# Fitting a minibinder to the loops of an SMI1/KNR4 family protein

The site on this SMI1/KNR4 family protein poses a mixed chemical problem. Much of it is loop, with acidic and amide side chains lying among aromatic rings and prolines. A binder has to cover the nonpolar patches without leaving polar groups buried and unpaired. All structures and binding outcomes here are computed by a model, not measured.

Target sequence: MTDANHADADDLLRLTALCPPPMESGKSRSDPSEQTVRNIPGSHHNLVRTYGTGCFDEFLWIFATGADNVNLDIDAATSTTQSTLGLKDAPTLREALSRHHTTPEDLIQWGVTDNGDSLLWIPDGDPAGWPTAVIQAGQLDFAISPRSSTGVVLDLLTGALRLRFFPDDFPSSHPEFSPNPYT

Starting design, a 92-residue minibinder: MIDLKEIAEKLKDALEELAKETDVEELKVRSSPDKIVIEIKFKGDLVEKPQEFSEAIQEKVYEIAGGDEEKAEELLRELWKKIRIRMKFRPE

Here is the predicted structure of the unmutated complex.
């Protein structure tokens, strides 16, 4: 079976070739003694180490653990989104997630679009194998990709993954990464 | 079926109210026959989550649909394909 960590490293290499990272990534300024309360995929730590928090193609934001900006922090975003998802009776989403032994209240948010769509891991089993749910703003629709954050970003930017609820002009032909200008 | 110009005008009104409560320096809403572009320039830090603006849009569409949840959801499914929000976070 293909090692998920090797596939993720290949995805990151391809992503950096498509969308070059900044020379000085926005490193987290989190207190070094503060510990992450969530176990997340190592591939995401590599993604953030390479790019920092910021925005792909002026649309797709990625979050980090321990981000100084609470709006870009995985733990803060996850807490808010889990509460919001728990308030809705979403039987189709709940049925889809039940196949992964997961509920919407378990999802871990790693990104958001400018239109308010959420990108979240489905925490079923080993973090290295966690797939991604992409939930449209207002929970009107969703999609599940078997890929983690790096792979999903790559697939969205190359057009290998096309979501019917994303804007018709995404992705652009020459996507760029814009680092978060605020720490 | 969808009048994007009329919708854009109503969305601008709702978003301008939200913008007064946030660190928004400039809000522009433009429409064409096939899309609505909403540009939001923040004065400083990324203070608000993108979801707050999308929630304001959804609330306004619910009102446009006369409070009919099913009609509002149907309109939103088509409308989100035609809306591009662009958030600018650079200080000047």
């Amino acid at each position: 079976m293909t090692d998920a960590n090797h596939a993720d490293a290949d995805d990151l290499l391809r992503l950096t070739a498509l969308c070059p990272p900044p020379m000085e990534s926005g490193k987290s300024r989190s207190d070094p003694s503060e510990q992450t309360v969530r176990n997340i995929p190592g591939s995401h730590h590599n993604l953030v180490r390479t790019y920092g928090t910021g925005c792909f193609d002026e649309f797709l934001w990625i979050f980090a653990t321990g981000a100084d900006n609470v709006n870009l922090d995985i733990d803060a975003a996850t807490s808010t989104t889990q509460s919001t998802l728990g308030l809705k009776d979403a039987p189709t989403l709940r049925e889809a997630l039940s196949r992964h032994h997961t509920t919407p209240e378990d999802l871990i948010q790693w990104g958001v679009t400018d239109n308010g769509d959420s990108l979240l891991w489905i925490p079923d089993g080993d973090p290295a194998g966690w797939p991604t749910a992409v939930i449209q703003a207002g929970q009107l629709d969703f999609a599940i990709s078997p890929r983690s954050s790096t792979g999903v970003v790559l697939d969205l930017l190359t057009g290998a993954l096309r979501l019917r609820f994303f804007p018709d002009d995404f992705p652009s032909s020459h996507p760029e990464f814009s680092p978060n200008p605020y720490t | 079926m969808i009048d994007l110009k009329e919708i854009a005008e109503k969305l601008k009104d709702a978003l301008e109210e939200l913008a007064k409560e946030t660190d928004v320096e400039e809000l522009k809403v433009r429409s064409s026959p096939d899309k609505i572009v909403i540009e939001i320039k923040f004065k400083g830090d990324l203070v608000e989550k993108p979801q707050e603006f999308s929630e304001a849009i959804q609330e306004k569409v619910y009102e446009i649909a006369g409070g009919d949840e099913e009609k509002a959801e149907e309109l939103l499914r088509e409308l989100w394909k035609k809306i591009r929000i662009r958030m600018k976070f650079r200080p000047e």

Each trial edits the reference, the best design so far, and edits carry forward only when they improve on it.

## Helix 2 and the binder's strands

Trial 1 is S54M. Binder S54, in helix 2, grazes target N115, G116 and A137. The variant is annotated as lowering predicted affinity. Methionine rests against N115, but its length may be too much for a spot so close to the target's surface.

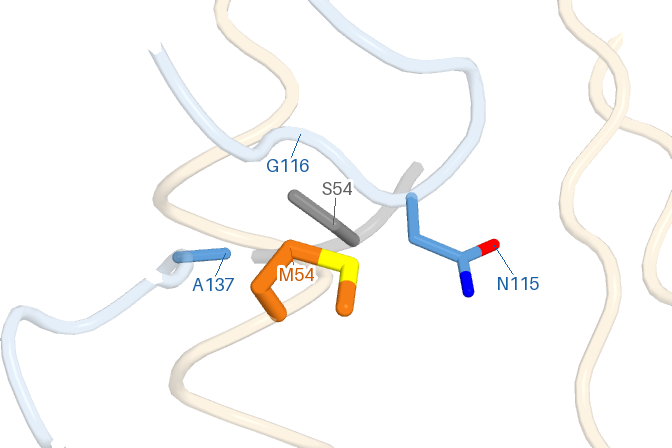
S54M near target N115, G116 and A137, with the old side chain gray, the new one orange and target residues blue. Here and below, any dashes link polar atoms that lie close in one sampled model; some don't hold up in repeat predictions, and the text doesn't count them.

Trial 2 is E39D/Q51R. Binder E39, in strand 2, has no lasting target contact, while Q51 in helix 2 lies against target G116. As a result of the pair, predicted affinity is neither gained nor lost. D39 also finds no partner, and R51 only brushes target T80, T81 and S118, which suggests that the glutamine's contact is dispensable.

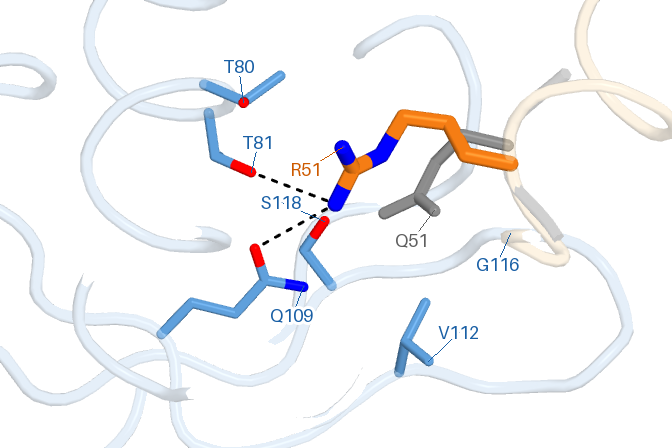
Q51R with target T80, T81, G116 and S118.

Trial 3 is I83V/F89Q, both in strand 3. Binder I83 hydrogen-bonds through its backbone to target N115, and F89 sits against target W61, P181 and Y182. Per the model, the edits probably leave recognition intact. Valine keeps the backbone bond, while Q89 retains only Y182. A new salt bridge from binder K82 to target D168 may offset the lost packing.

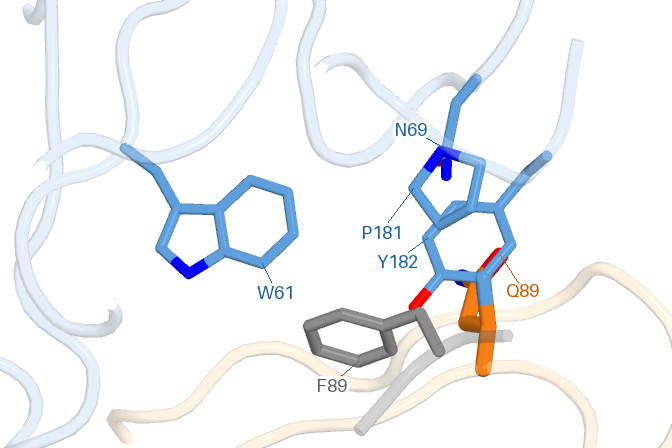
F89Q with target W61, P181 and Y182.

Trial 4 is M87F, at a strand 3 residue that leans on target D114. Predicted affinity is retained from the reference. Phenylalanine makes the same contact, and a ring presumably offers an aspartate little that methionine does not.

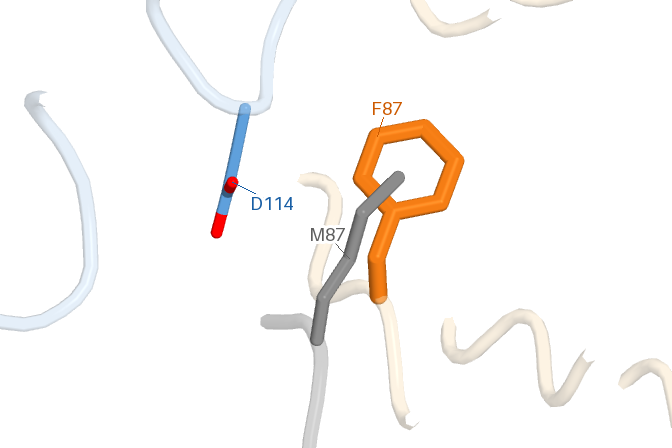
M87F beside target D114.

Trial 5 is F89V/P91V. Binder F89 meets target W61, P181 and Y182, and P91, in the terminal loop, skims Y182. Modelled binding stays put. V89 gives up W61 but keeps the other two, and V91 settles on P181, so two smaller nonpolar groups may stand in for one ring.

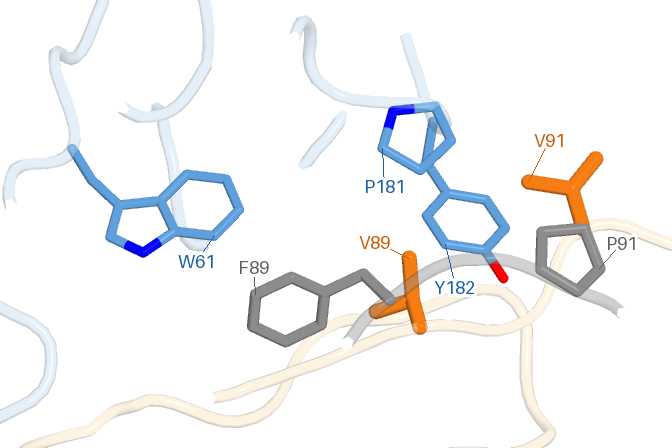
F89V/P91V with target W61, P181 and Y182.

## The loop before helix 2, and the helix 3 region

Trial 6 is L46K. Binder L46, in the loop, lightly touches target N69, N71 and Y182. With this edit, the complex is expected to form as readily as before. Lysine makes no persistent contact and probably keeps its charge in solvent.

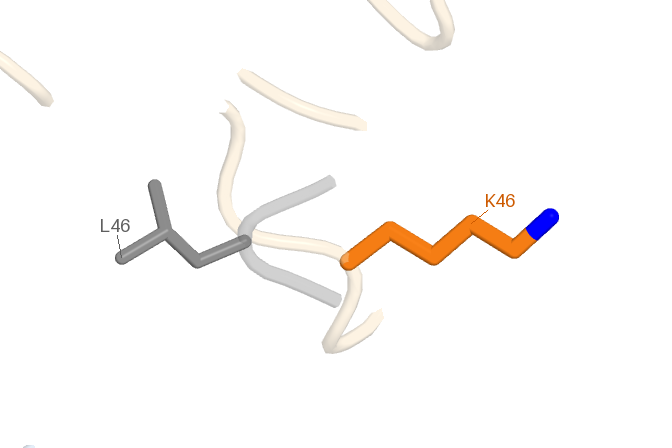
L46K, with the old binder laid onto the new pose and no target residue close enough to draw.

Trial 7 is E73R/I83V. Binder E73, in helix 3, does not engage the target, and the I83 backbone bonds to target N115. The variant is annotated as preserving predicted affinity. R73 remains unpaired and V83 keeps the bond, as expected of a main-chain interaction. Binder R84 loses its hydrogen bond to the target D57 backbone and M87 leaves D114, at no evident net cost.

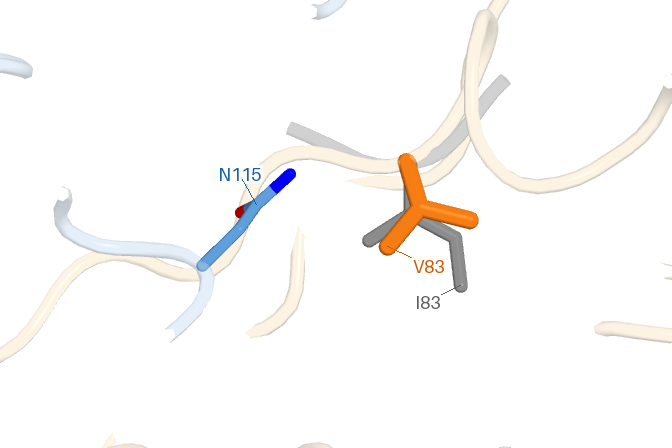
I83V beside target N115.

Trial 8 is D45E/V47R. In the binder loop, D45 rests on target Y182, and the V47 backbone hydrogen-bonds to target N71. Predicted affinity shows neither gain nor loss. E45 still reaches Y182, while R47 merely brushes N71. The loop seems able to accommodate longer side chains in this design.

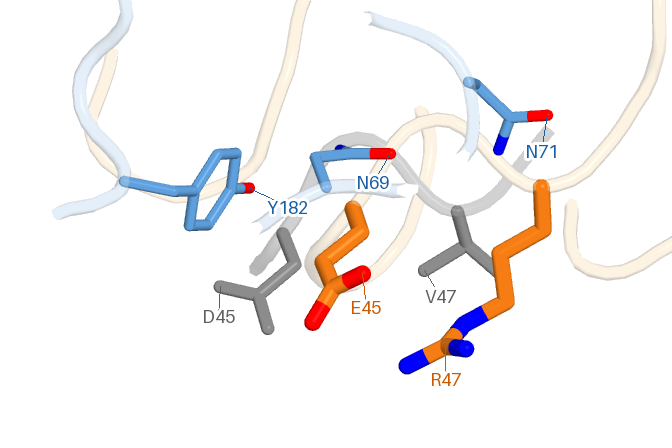
D45E/V47R with target N69, N71 and Y182.

## Around target N115 and Y182

Trial 9 is S54A, at the binder serine that grazes target N115, G116 and A137. Per the model, it probably enhances recognition by a large margin, and it becomes the reference. Alanine only lightly touches N115 and A137, so added packing at this position is an unlikely explanation. Removing the hydroxyl may spare the cost of drawing a polar group out of water, and alanine also favors helix formation. Unlike methionine, it adds no bulk.

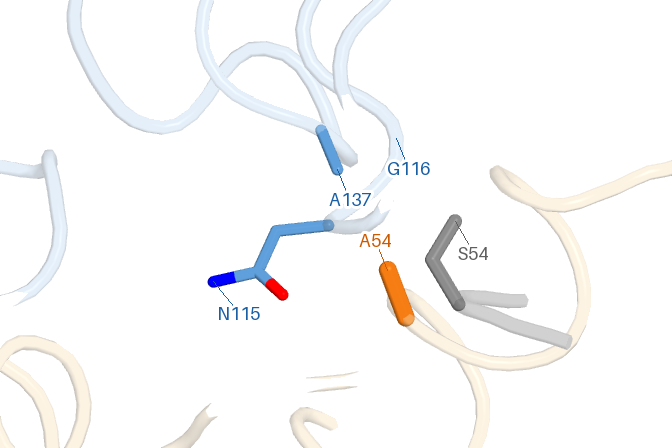
S54A with target N115, G116 and A137.

Trial 10 is A54S/F89P. Binder A54 skims target N115 and A137, and F89 now lies against target W61 and Y182. Predicted affinity is diminished versus the reference. S54 hydrogen-bonds to the N115 backbone, and P89 meets P181 and Y182 but not W61. Binder G44 and R84 lose hydrogen bonds, and Q58 leaves target L140. The returning hydroxyl could be responsible, as could proline, which lacks the backbone NH used in strand pairing.

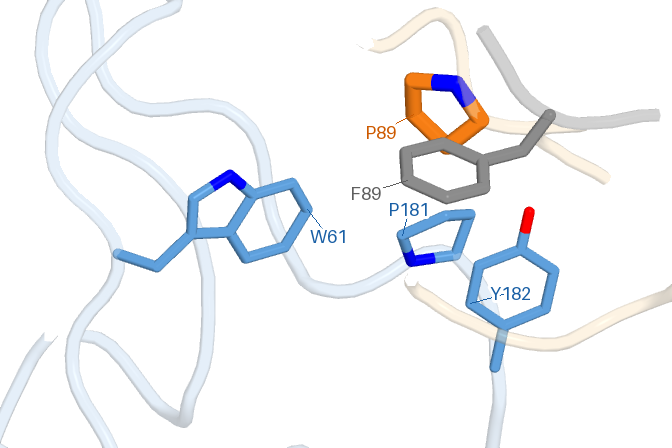
F89P with target W61, P181 and Y182.

Trial 11 is W80F/F89P. Binder W80, in helix 3, sits against target F165, and F89 against W61 and Y182. Modelled binding goes down sharply. F80 contacts N115 instead of F165, and P89 keeps only Y182, although binder K49 gains contact with target N71. Losing two aromatic pairings is a plausible cause, but neither edit is tested alone.

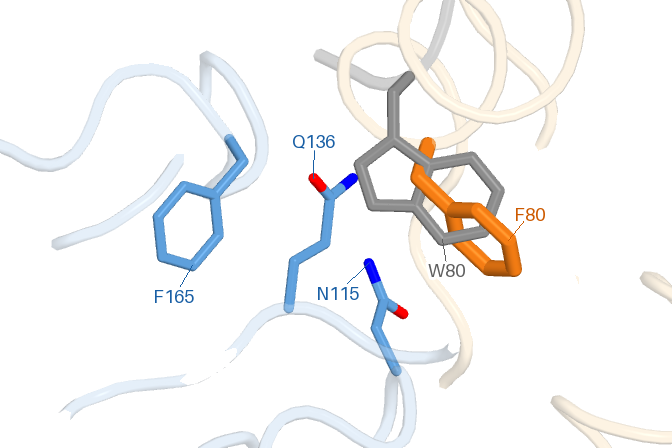
W80F with target N115, Q136 and F165.

## The flanks of the interface

Trial 12 is K35R/D45S. Binder K35, in strand 2, forms a salt bridge with target D169, and D45 brushes target N69, N71 and Y182. With these edits, the complex is predicted to form about as readily. Arginine keeps the bridge and also packs against D169, S45 rests on Y182, and binder V47 gains target W61 and L72. The preserved charge pair and snug loop may explain the tolerance.

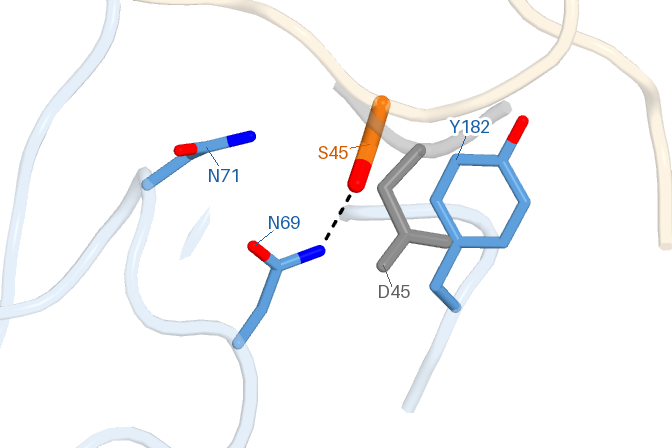
D45S with target N69, N71 and Y182.

Trial 13 is L46F/I83S. Binder L46 has no stable target contact in this reference, and the I83 backbone bonds to target N115. The variant is annotated as strongly lowering predicted affinity. F46 packs against target N71 and bonds to it through the backbone, and S83 keeps the N115 bond. However, binder W80 shifts from target F165 to N115, Q58 leaves L140, and R84 loses its bond to the E58 backbone. Serine may support strand 3 less well than isoleucine or valine, or the new ring may displace the binder.

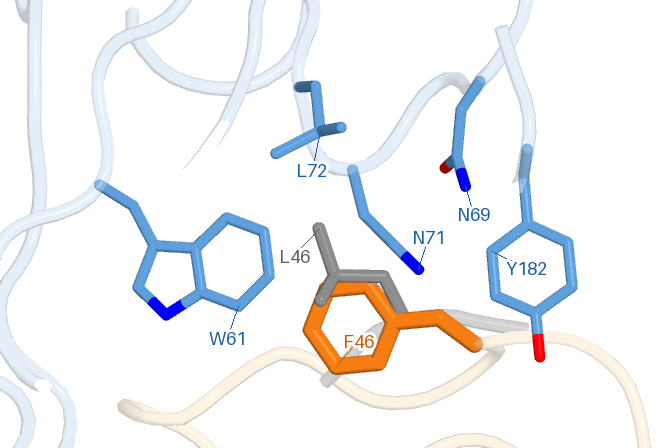
L46F with target W61, N69, N71, L72 and Y182.

Trial 14 is Q51R alone, at the binder glutamine lying against target G116. As a result, predicted affinity is essentially unchanged. Arginine hydrogen-bonds to target T81, and binder K81 gains contact with target D168. The new bond probably does little more than replace one with water.

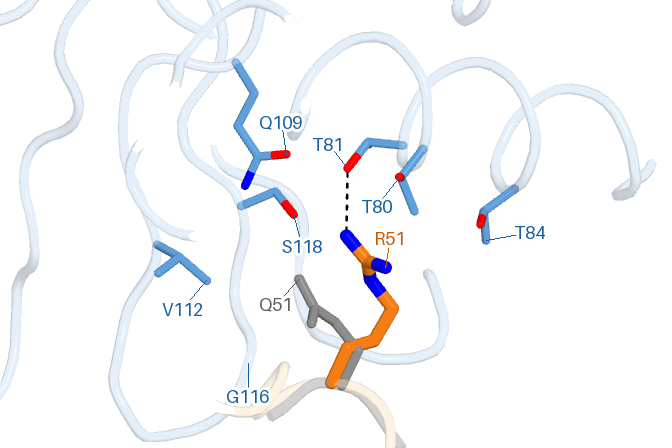
Q51R with target T80, T81, V112 and G116.

## Target residues 164 to 169 and the opposite side

Trial 15 is K81P/R84Q. Binder K81, late in helix 3, lies against target R164 and shares a main-chain hydrogen bond with D168. Binder R84, in strand 3, bonds to the backbone of target D57 and E58, packs against F59 and P167, and forms a salt bridge with D169. Per the model, the pair probably enhances recognition, and both edits join S54A in the reference. P81 keeps the D168 bond, while Q84 only skims its neighbors. Binder K35 gains packing on target D169, and V47 on W61 and N69. Removing a positive charge beside R164 may help, as may relieving the burial of an arginine, but the credit cannot be divided.

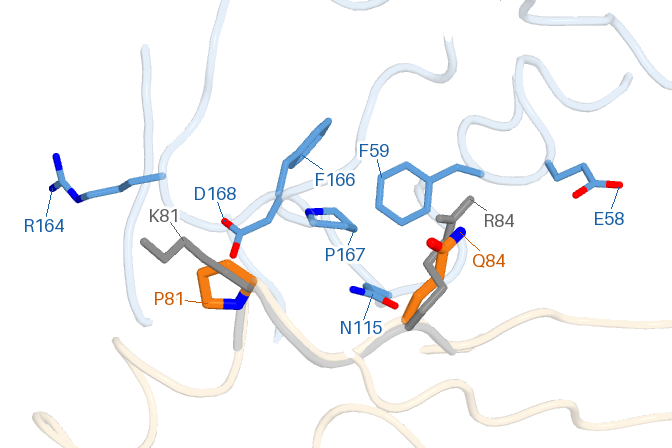
K81P/R84Q with target E58, F59, R164, P167 and D168.

Trial 16 is K43R/A54S. Binder K43, in the loop, holds no target contact, and A54 grazes target N115 and A137. Predicted affinity is diminished versus the reference. R43 is likewise unengaged, S54 again bonds to the N115 backbone, and binder K35 loses its packing on D169. Given trial 9, serine is the likelier cause: its hydrogen bond apparently does not repay the cost of placing a hydroxyl here.

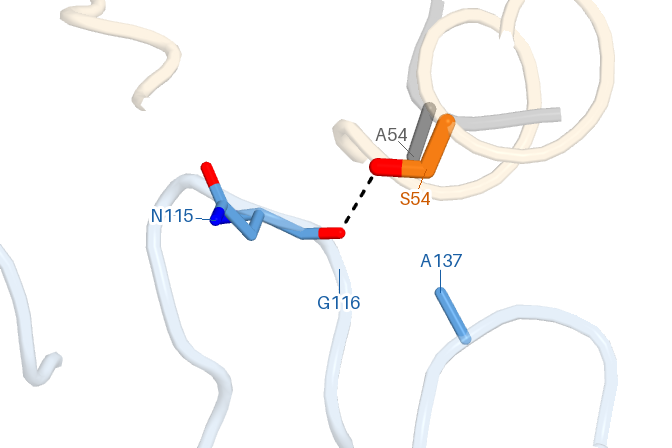
A54S with target N115, G116 and A137.

Trial 17 is D45S alone, at the binder aspartate resting on target Y182. Modelled binding goes down steeply. Serine scarcely reaches Y182, binder V47 loses target W61 and L72, and K35 loses its packing on D169. The loop may have slipped from its seat. In trial 12 the same edit, with K35R and an earlier reference, keeps the loop packed, so its effect appears to depend on context.

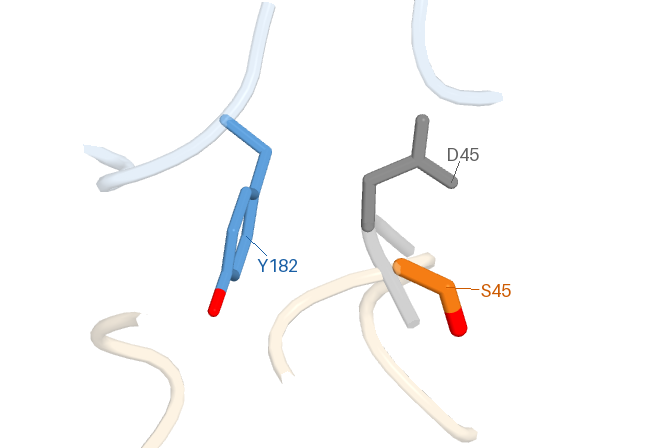
D45S beside target Y182.

## The assembled interface

The best design overall comes from trial 15 and carries S54A/K81P/R84Q. Its predicted binding is far better than that of the start, and its interface is modelled with confidence.

Final design: MIDLKEIAEKLKDALEELAKETDVEELKVRSSPDKIVIEIKFKGDLVEKPQEFAEAIQEKVYEIAGGDEEKAEELLRELWPKIQIRMKFRPE

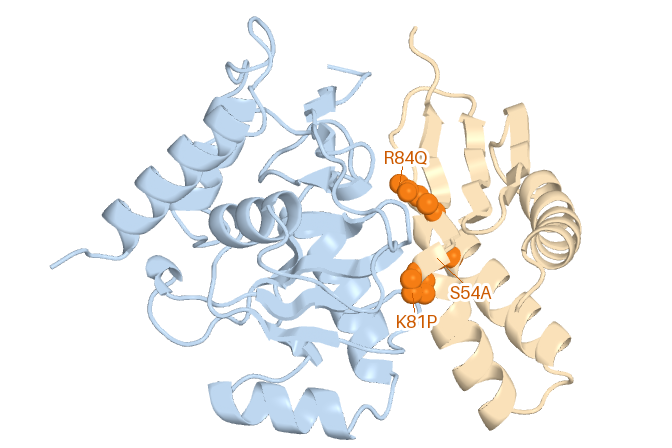
The whole final complex, with the target pale blue, the binder pale orange and side chains that differ from the start as orange spheres.

The predictions favor a small nonpolar side chain at binder position 54, facing target N115 and A137. Alanine does best, ahead of serine and methionine. Nearby, the backbones of binder I83, I85 and M87 bond to target N115 and D114, with isoleucine or valine acceptable at 83. Proline at 81 and glutamine at 84 are favored together, while binder K35 and K82 supply positive charges for target D169 and D168.

The modelled packing relies on binder W80 against target F165, Q58 and L76 against L140, and V47 and F89 against W61 and Y182. Aspartate is the safest choice at 45 in the final design, whereas positions 51 and 87 tolerate the substitutions tried. The predictions argue against serine at 45 in this background and against the pairs W80F/F89P and L46F/I83S, both of which pull position 80 away from target F165.